Nanobody design against a staphylococcal TetR-like protein

The target is a TetR-like C-terminal domain-containing protein from Staphylococcus.

Target sequence: MAKSEDNEKALREILYVIDDQYTILKTLFKRSYLNIVKQTLSKKMRDNMNQENNEITIQFLSSAVVGIIVWWIEASKPCDIDTLTTELSVLLEPHSKHL

Starting nanobody, numbered sequentially along the chain: QVQLVESGGGLVQPGGSLRLSCAASGFTSSSYLMGWFRQDPGKEREFVAALLPVLGIAAYADSVKGRFTISRDNAKNTLYLQMNNPKPEDTAVYYCARLRRGGYYDEAEDYDYWGQGTQVTVSS

Modelled complex:
């Protein structure tokens, strides 16, 4: 019952850190640090996932979340952070047992 | 009162190592982007390294990548620069600094607080 709300709260906390550091992260993309940022975000996503999942599932979900975050930064915050959190939570709901 | 105090500078041989420290007071250093800059006499300050708050991502000038490492000890509110395999061109006064909100991490003019500096001399 509370698992999807717990997952949304965890996602919101990560995304609020991203929003707070937006200017710095966007500058790092311009300085060829995109891969390091992706790797750091991917590690953070994987560390928050159920470790009993197979590797393909872990890679699929972490890559999808990181891809959306990178897009949101590169597109100069095309929606506010609360909208991003809600929409991403909806997309992740069918996979909540893996989170 | 915000204060940054560098230490650990000195004479080092090429190929050796040296660790610089920056003790922060008056603020929590892990809540800000912190950076290291260096300056030769008669030249402008040059970006060396920066450490992002929270995520801990480090950025480096190309001239020091693979040789220098920036890090932080949150319990001591202290920033470090580990200088491995220094070269004569690394000789400079090294400054630690705090980035203002909305600033660019590699632009010295975007840093609002600076230490007094510590001299590093790499013998030739």
């Amino acid at each position: 019952m509370a698992k999807s709300e717990d997952n949304e709260k965890a996602l919101r906390e990560i995304l609020y850190v991203i929003d707070d550091q937006y200017t710095i992260l966007k500058t790092l993309f311009k300085r060829s640090y995109l891969n390091i940022v992706k790797q750091t975000l991917s590690k953070k996503m994987r560390d928050n996932m159920n470790q009993e999942n197979n590797e393909i599932t872990i890679q699929f979900l972490s890559s999808a979340v990181v891809g959306i975050i990178v897009w949101w930064i590169e597109a100069s915050k095309p929606c506010d952070i609360d909208t991003l959190t809600t929409e991403l939570s909806v997309l992740l709901e069918p996979h909540s047992k893996h989170l | 009162q915000v204060q940054l105090v560098e230490s650990g500078g000195g004479l080092v041989q090429p190929g050796g190592s040296l660790r610089l420290s920056c003790a922060a007071s008056g603020f929590t250093s892990s809540s800000y982007l912190m950076g290291w800059f260096r300056q030769d006499p008669g030249k402008e300050r040059e970006f060396v390294a920066a450490l992002l708050p929270v995520l801990g991502i480090a950025a480096y000038a190309d001239s020091v990548k693979g040789r220098f490492t920036i890090s932080r000890d949150n319990a001591k509110n202290t920033l470090y620069l580990q200088m491995n395999n220094p070269k004569p061109e690394d000789t400079a006064v090294y400054y630690c600094a705090r980035l203002r909100r909305g600033g660019y991490y590699d632009e010295a003019e975007d840093y609002d607080y600076w230490g007094q500096g510590t001299q590093v001399t790499v013998s030739s």

All structures here are computed, and each effect on binding comes from a calculation on the interface rather than an experiment.

The first step swaps A58→K in the binder's CDR2, and it is predicted to be beneficial. Both alanine and lysine only graze target Y33, so the contacts do not explain the gain. K58 is carried into the running best.

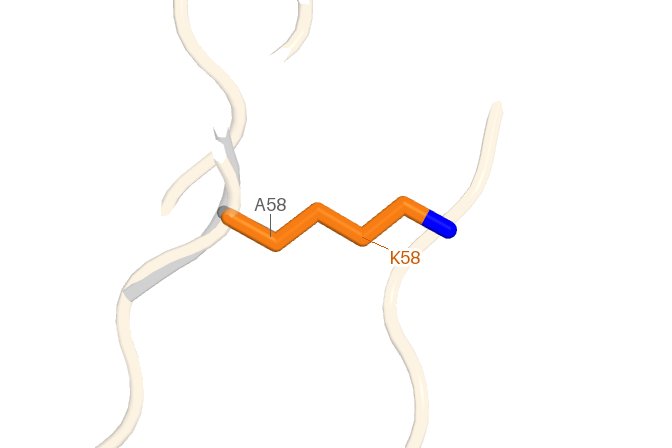
A58→K, with no target residue near enough to draw; in the close-ups, old side chains are gray, new ones orange and target residues blue. Each close-up shows one of several predicted models, with close polar atoms joined by dashes; the text follows the consensus of the predictions, so the two can differ.

With V54→I and L55→F together in CDR2, computed binding goes down sharply. Binder V54 rests on target V17, and L55 lies against target L25, L41 and K44. The variant has no reliable pose. Both replacements are hydrophobic but larger, which may crowd this patch, though either could be responsible. Neither is kept.

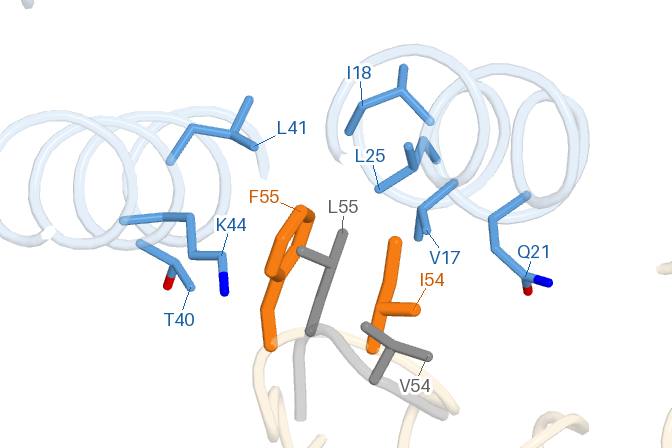
V54→I and L55→F near target V17, L25, L41 and K44.

R101→S in CDR3 is expected to hurt badly. The arginine forms a salt bridge with target D20, which a short, uncharged serine cannot replace, and the model no longer places the binder with confidence. The charge pair may steady this particular pose, so R101 stays.

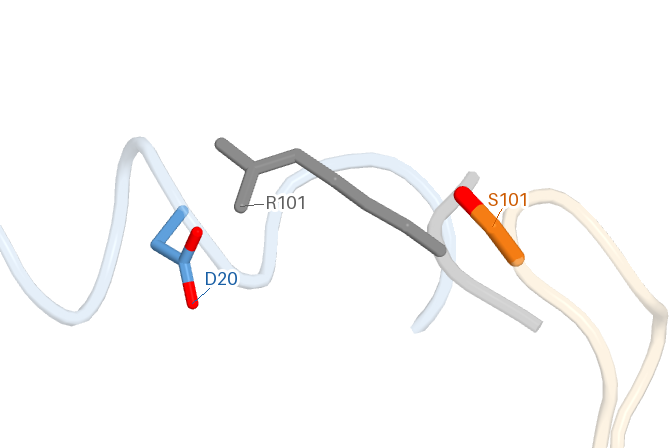
R101→S beside target D20.

Pairing L52→Y in CDR2 with Y105→T in CDR3 is predicted to be strongly deleterious. Binder L52 covers target I24 and L28, while Y105 leans on target T27 and L28. No dependable complex emerges. Two neighbors of the same target leucine change shape at once, so their effects cannot be separated, and both swaps are dropped.

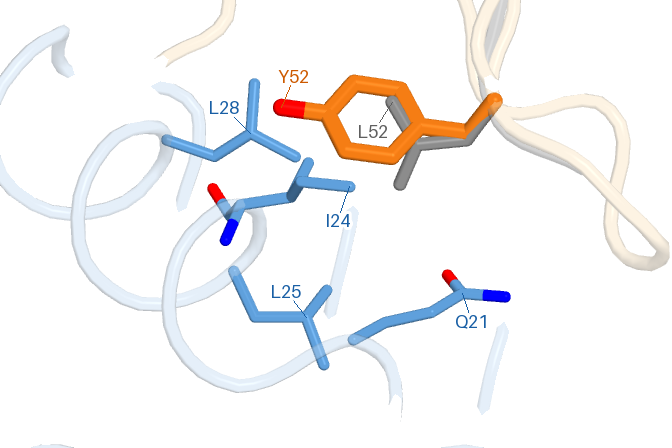
L52→Y overlaid on the earlier pose, with target Q21, I24, L25 and L28.

For Y105→F alone, computed binding goes down. The phenylalanine keeps tyrosine's contacts with target T27 and L28 and also reaches R31 and Y33. Wider contact is not enough here, and why removing the hydroxyl costs anything is unclear. The running best is unchanged.

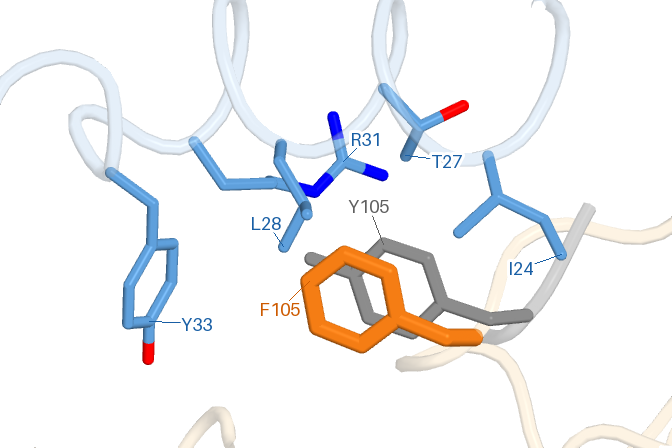
Y105→F among target T27, L28, R31 and Y33.

The next step combines P53→S in CDR2 with G103→Y in CDR3 and is expected to hurt considerably. The backbone of binder P53 hydrogen-bonds to target Q21, and G103 just brushes target T23 and I24. The variant's placement is uncertain. Glycine allows loop shapes that tyrosine resists, which is one possible cause, but neither swap is tested alone. Both are discarded.

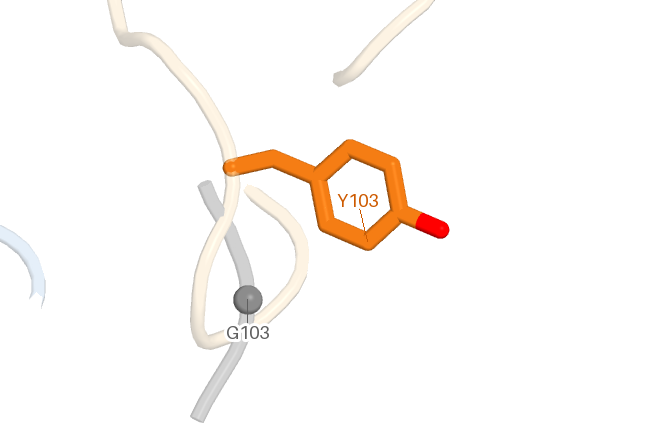
G103→Y, with no target residue near enough to draw.

L55→Y with I57→S, both in CDR2, sends computed binding far down. Binder L55 meets target L25, L41 and K44, and I57 meets target L28, V37 and T40. The pair yields no trustworthy pose. A bulky ring and a small polar group plausibly fit this largely nonpolar surface less well than leucine and isoleucine, which both remain.

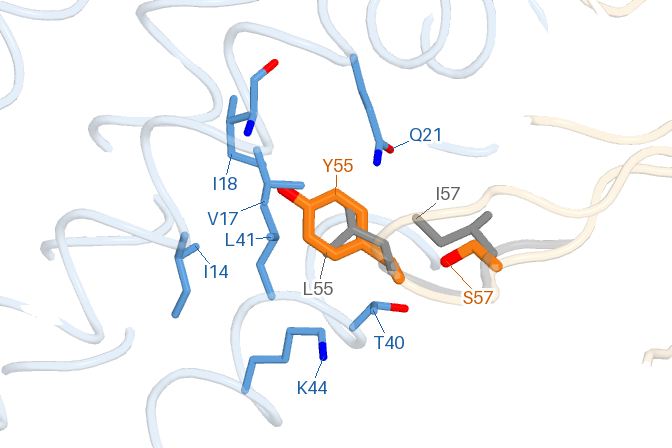
L55→Y and I57→S overlaid on the earlier pose, near target V17, Q21, T40, L41 and K44.

A large deleterious effect is predicted for P53→H in CDR2 with L99→E in CDR3. Before the swaps, the P53 backbone bonds to target Q21 and L99 sits against target I24; afterward the binder has no settled position. A carboxylate against isoleucine is chemically unfavorable, although the histidine may contribute too. The pair is set aside.

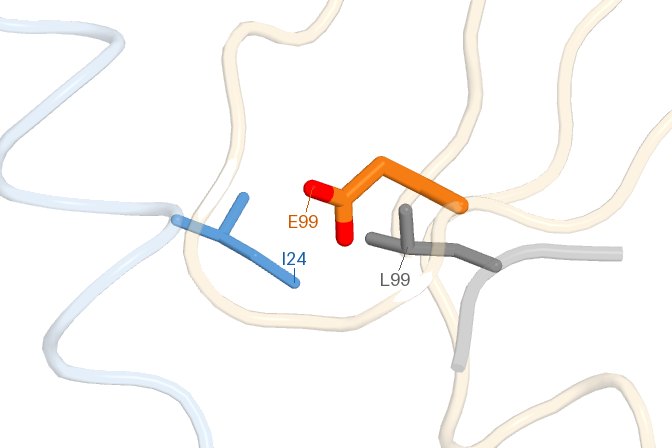
L99→E beside target I24.

P53→W together with Y105→P is expected to help. Binder W53 makes no consistent target contact, giving up the backbone bond to Q21, and P105 keeps target L28 but leaves T27.

The surrounding interface shifts. Binder L52 trades target L28 for L25, V54 gains target Q21, and L55 gains target V17. Meanwhile the binder's Y60 backbone loses its hydrogen bond to target Y33, and L99 comes off target I24. Moving a proline out of one loop and another into the other may reseat the binder, but neither swap can claim the gain alone. Both join the running best.

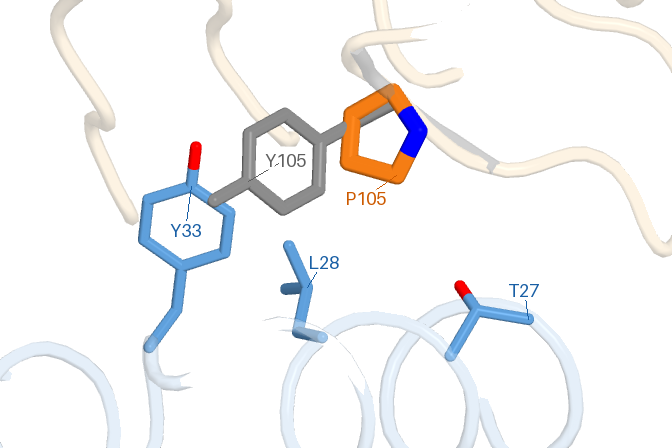
Y105→P near target T27, L28 and Y33, with the old binder overlaid on the new pose.

Computed binding goes down with L55→I and the reversal K58→A. Leucine 55 spans target V17, I18, L25 and K44, whereas isoleucine reaches only Q21 and L25. Binder position 58 skims target I36 either way. Elsewhere, binder I57 gains target L28, but L52 loses target L25 and the G103 backbone loses a hydrogen bond to target T27. Poorer packing at 55 and the loss of lysine could both matter, and neither swap is retained.

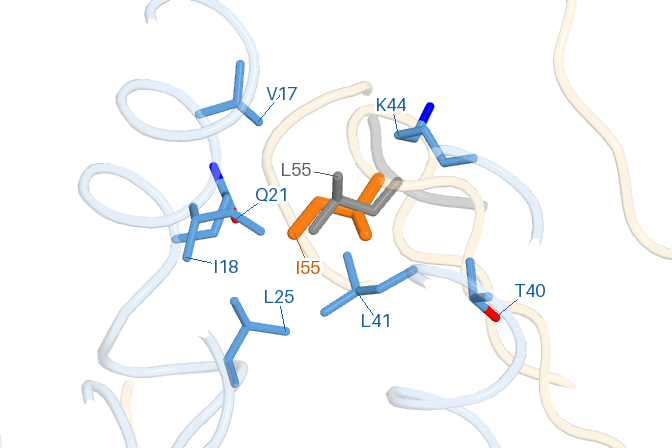
L55→I among target V17, I18, Q21, L25 and K44.

Two CDR3 swaps, R101→Y and P105→V, are predicted to be beneficial together. In the current pose, binder R101 only grazes target D20 and T23, so it has no salt bridge to lose. Tyrosine lies against T23 and hydrogen-bonds to it. Binder V105 keeps target L28 and adds Y33, a pairing that suits a compact nonpolar side chain, while L52 loses target L25. Either swap could account for the gain, and both enter the running best.

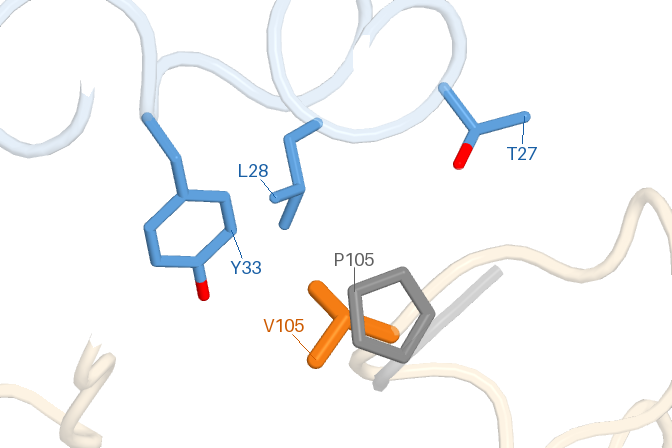
P105→V beside target T27, L28 and Y33.

L55→I, now on its own, is expected to hurt a great deal. Isoleucine retains target V17, Q21 and L25 and adds a backbone hydrogen bond to target K44, but loses I18. Since the two side chains are isomers, shape is the likely issue: branching next to the backbone may keep isoleucine from filling the space as leucine does. L55 stays.

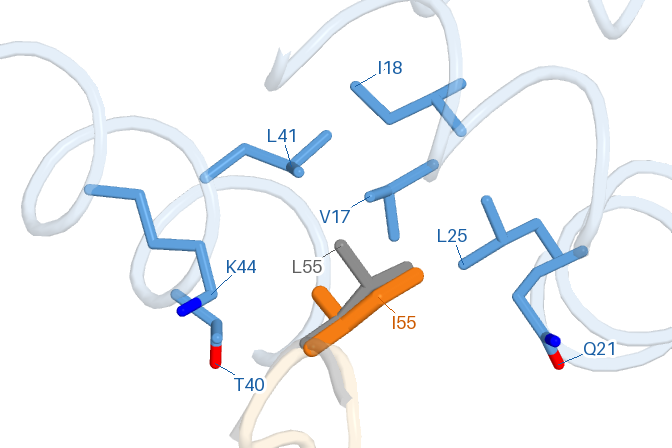
L55→I with target V17, I18, Q21, L25 and K44.

With L55→Q and Y104→N in CDR3, computed binding goes down steeply. Binder L55 is nestled among target V17, I18, Q21 and L25, and Y104 lies across target T27, K30 and R31. The variant cannot be positioned reliably. Polar amides probably replace too little of the nonpolar surface at one or both sites, and the running best stands.

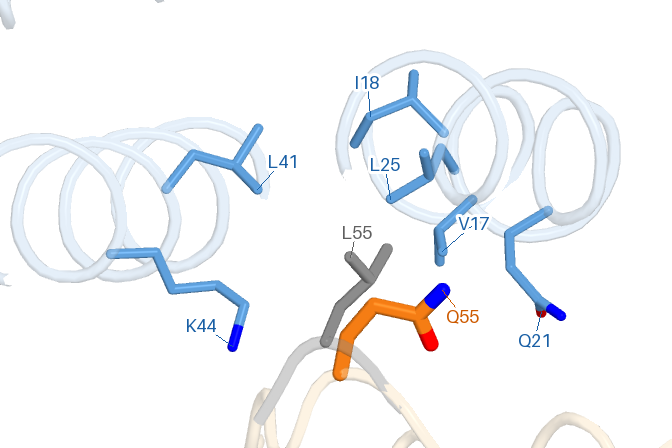
L55→Q overlaid on the earlier pose, near target V17, I18, Q21 and L25.

L33→N in CDR1 plus Y104→L is predicted to be highly deleterious. Binder L33 presses on target I24 and L28, while the Y104 ring covers target T27, K30 and R31. Again no convincing pose results. Asparagine is a poor partner for aliphatic residues, and leucine lacks a flat face to lay along lysine and arginine, so either loss could matter. Both swaps are left behind.

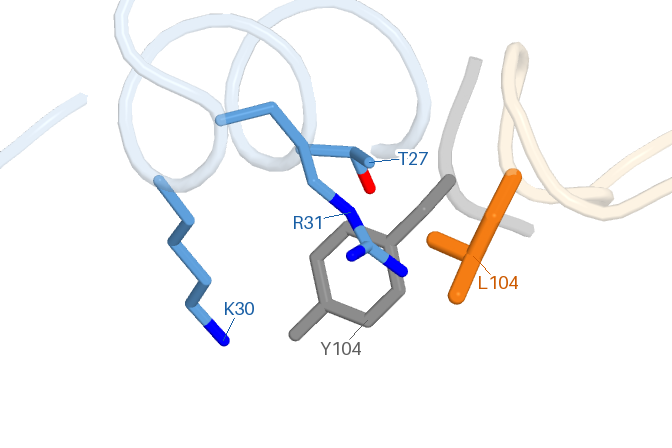
Y104→L beside target T27, K30 and R31.

The reversal Y101→R is predicted to be neutral. The hydrogen bond and packing with target T23 shrink to a glancing contact, while the backbone of binder S31 gains a hydrogen bond to target Q21. This variant keeps V105, which suggests that valine supplied most of the earlier joint gain with Y101. The running best keeps its tyrosine.

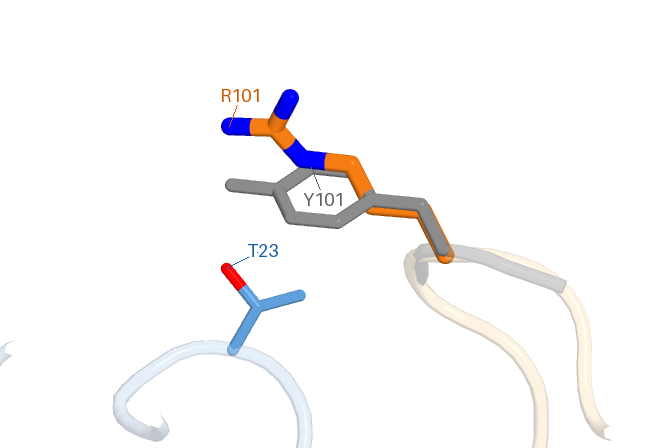
Y101→R beside target T23.

Y101→P leaves computed binding about where it was. Proline hardly reaches target T23 and cannot supply tyrosine's hydrogen bond, so that contact seems dispensable. The contrast with R101→S may reflect the earlier pose, in which this position paired with target D20. Y101 is retained.

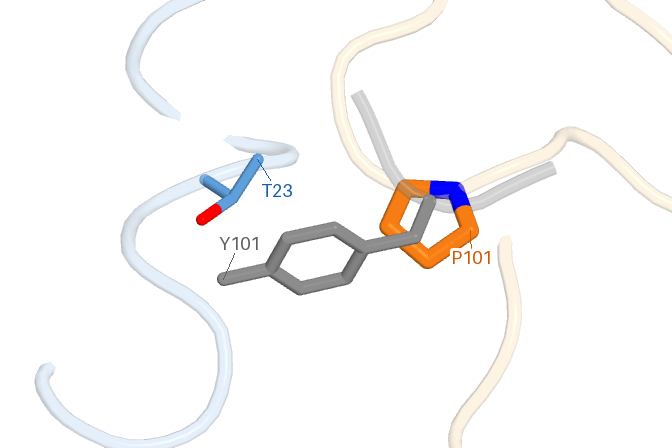
Y101→P beside target T23.

Combining L33→I with L55→I is expected to hurt severely. The binder's leucines contact target I24 and L28 from position 33, and target V17, I18, Q21 and L25 from position 55. With isoleucines, the model finds no credible arrangement. L55→I already carries a large predicted cost alone, so this says little about position 33. Both leucines stay.

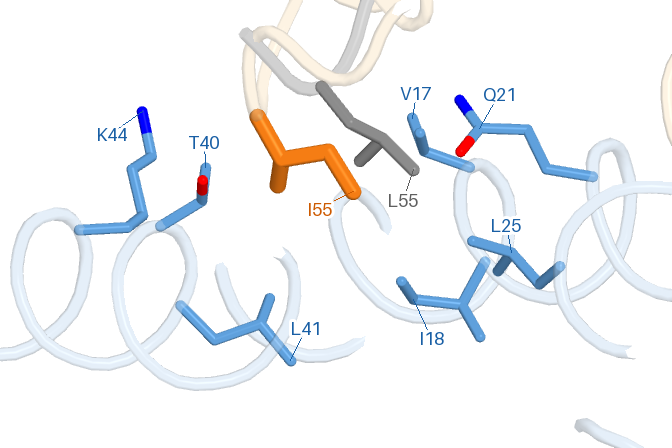
L55→I near target V17, I18, Q21 and L25.

For D106→S in CDR3, computed binding goes down by a wide margin. The aspartate forms a salt bridge with target R31, and with serine the pose becomes uncertain. This single swap points to the negative charge as an anchor, and D106 is kept.

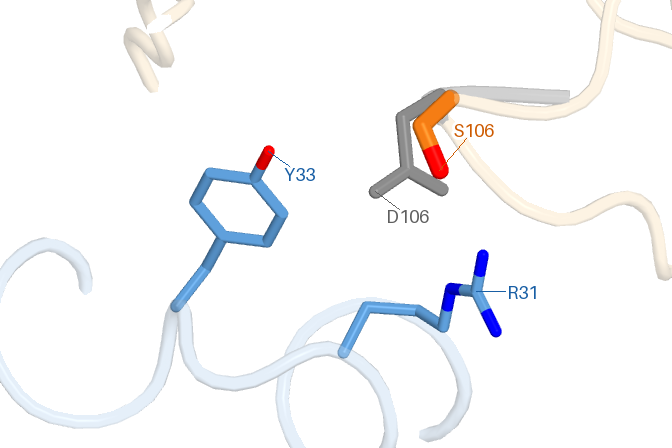
D106→S overlaid on the earlier pose, with target R31 and Y33.

The best design overall carries P53→W, A58→K, R101→Y and Y105→V. Its predicted binding is far better than that of the start, and its modelled interface is moderately confident.

Final sequence: QVQLVESGGGLVQPGGSLRLSCAASGFTSSSYLMGWFRQDPGKEREFVAALLWVLGIKAYADSVKGRFTISRDNAKNTLYLQMNNPKPEDTAVYYCARLRYGGYVDEAEDYDYWGQGTQVTVSS

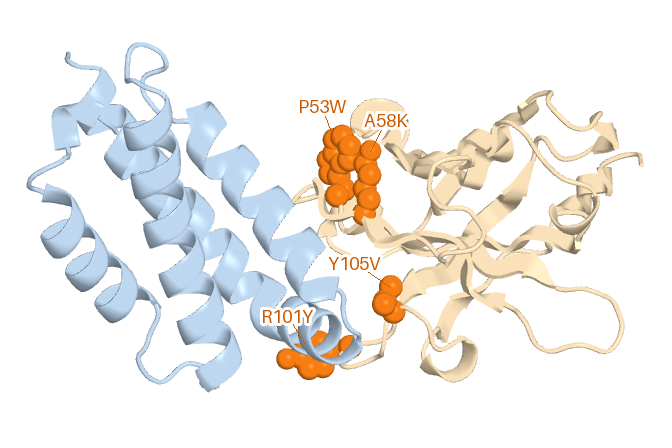
The final complex, with the target pale blue, the binder pale orange and side chains that differ from the start as orange spheres.

The predictions favor a binder that covers this target's helices with closely fitted nonpolar side chains. The clearest preference is for leucine at binder position 55, against target V17, I18, Q21 and L25, where even isoleucine is costly. Binder L33 and L52 cover target I24, V54 meets target V17 and Q21, and I57 meets target V37 and T40. These are worth preserving, although they were changed only in pairs.

In CDR3, the predictions favor an acid at 106 facing target R31, which binder E107 also pairs with, and a compact valine at 105 against target L28 and Y33. With weaker evidence, they favor keeping Y104 across target T27, K30 and R31, and G103 with its backbone bond to T27. Position 101 accepts tyrosine, arginine or proline in the later pose. K58 and W53 belong to the favored design without a clear contact to explain them. The changes to avoid are removing the charge at 106, reshaping L55, and putting polar or bulkier groups into the nonpolar contacts of CDR1 and CDR2.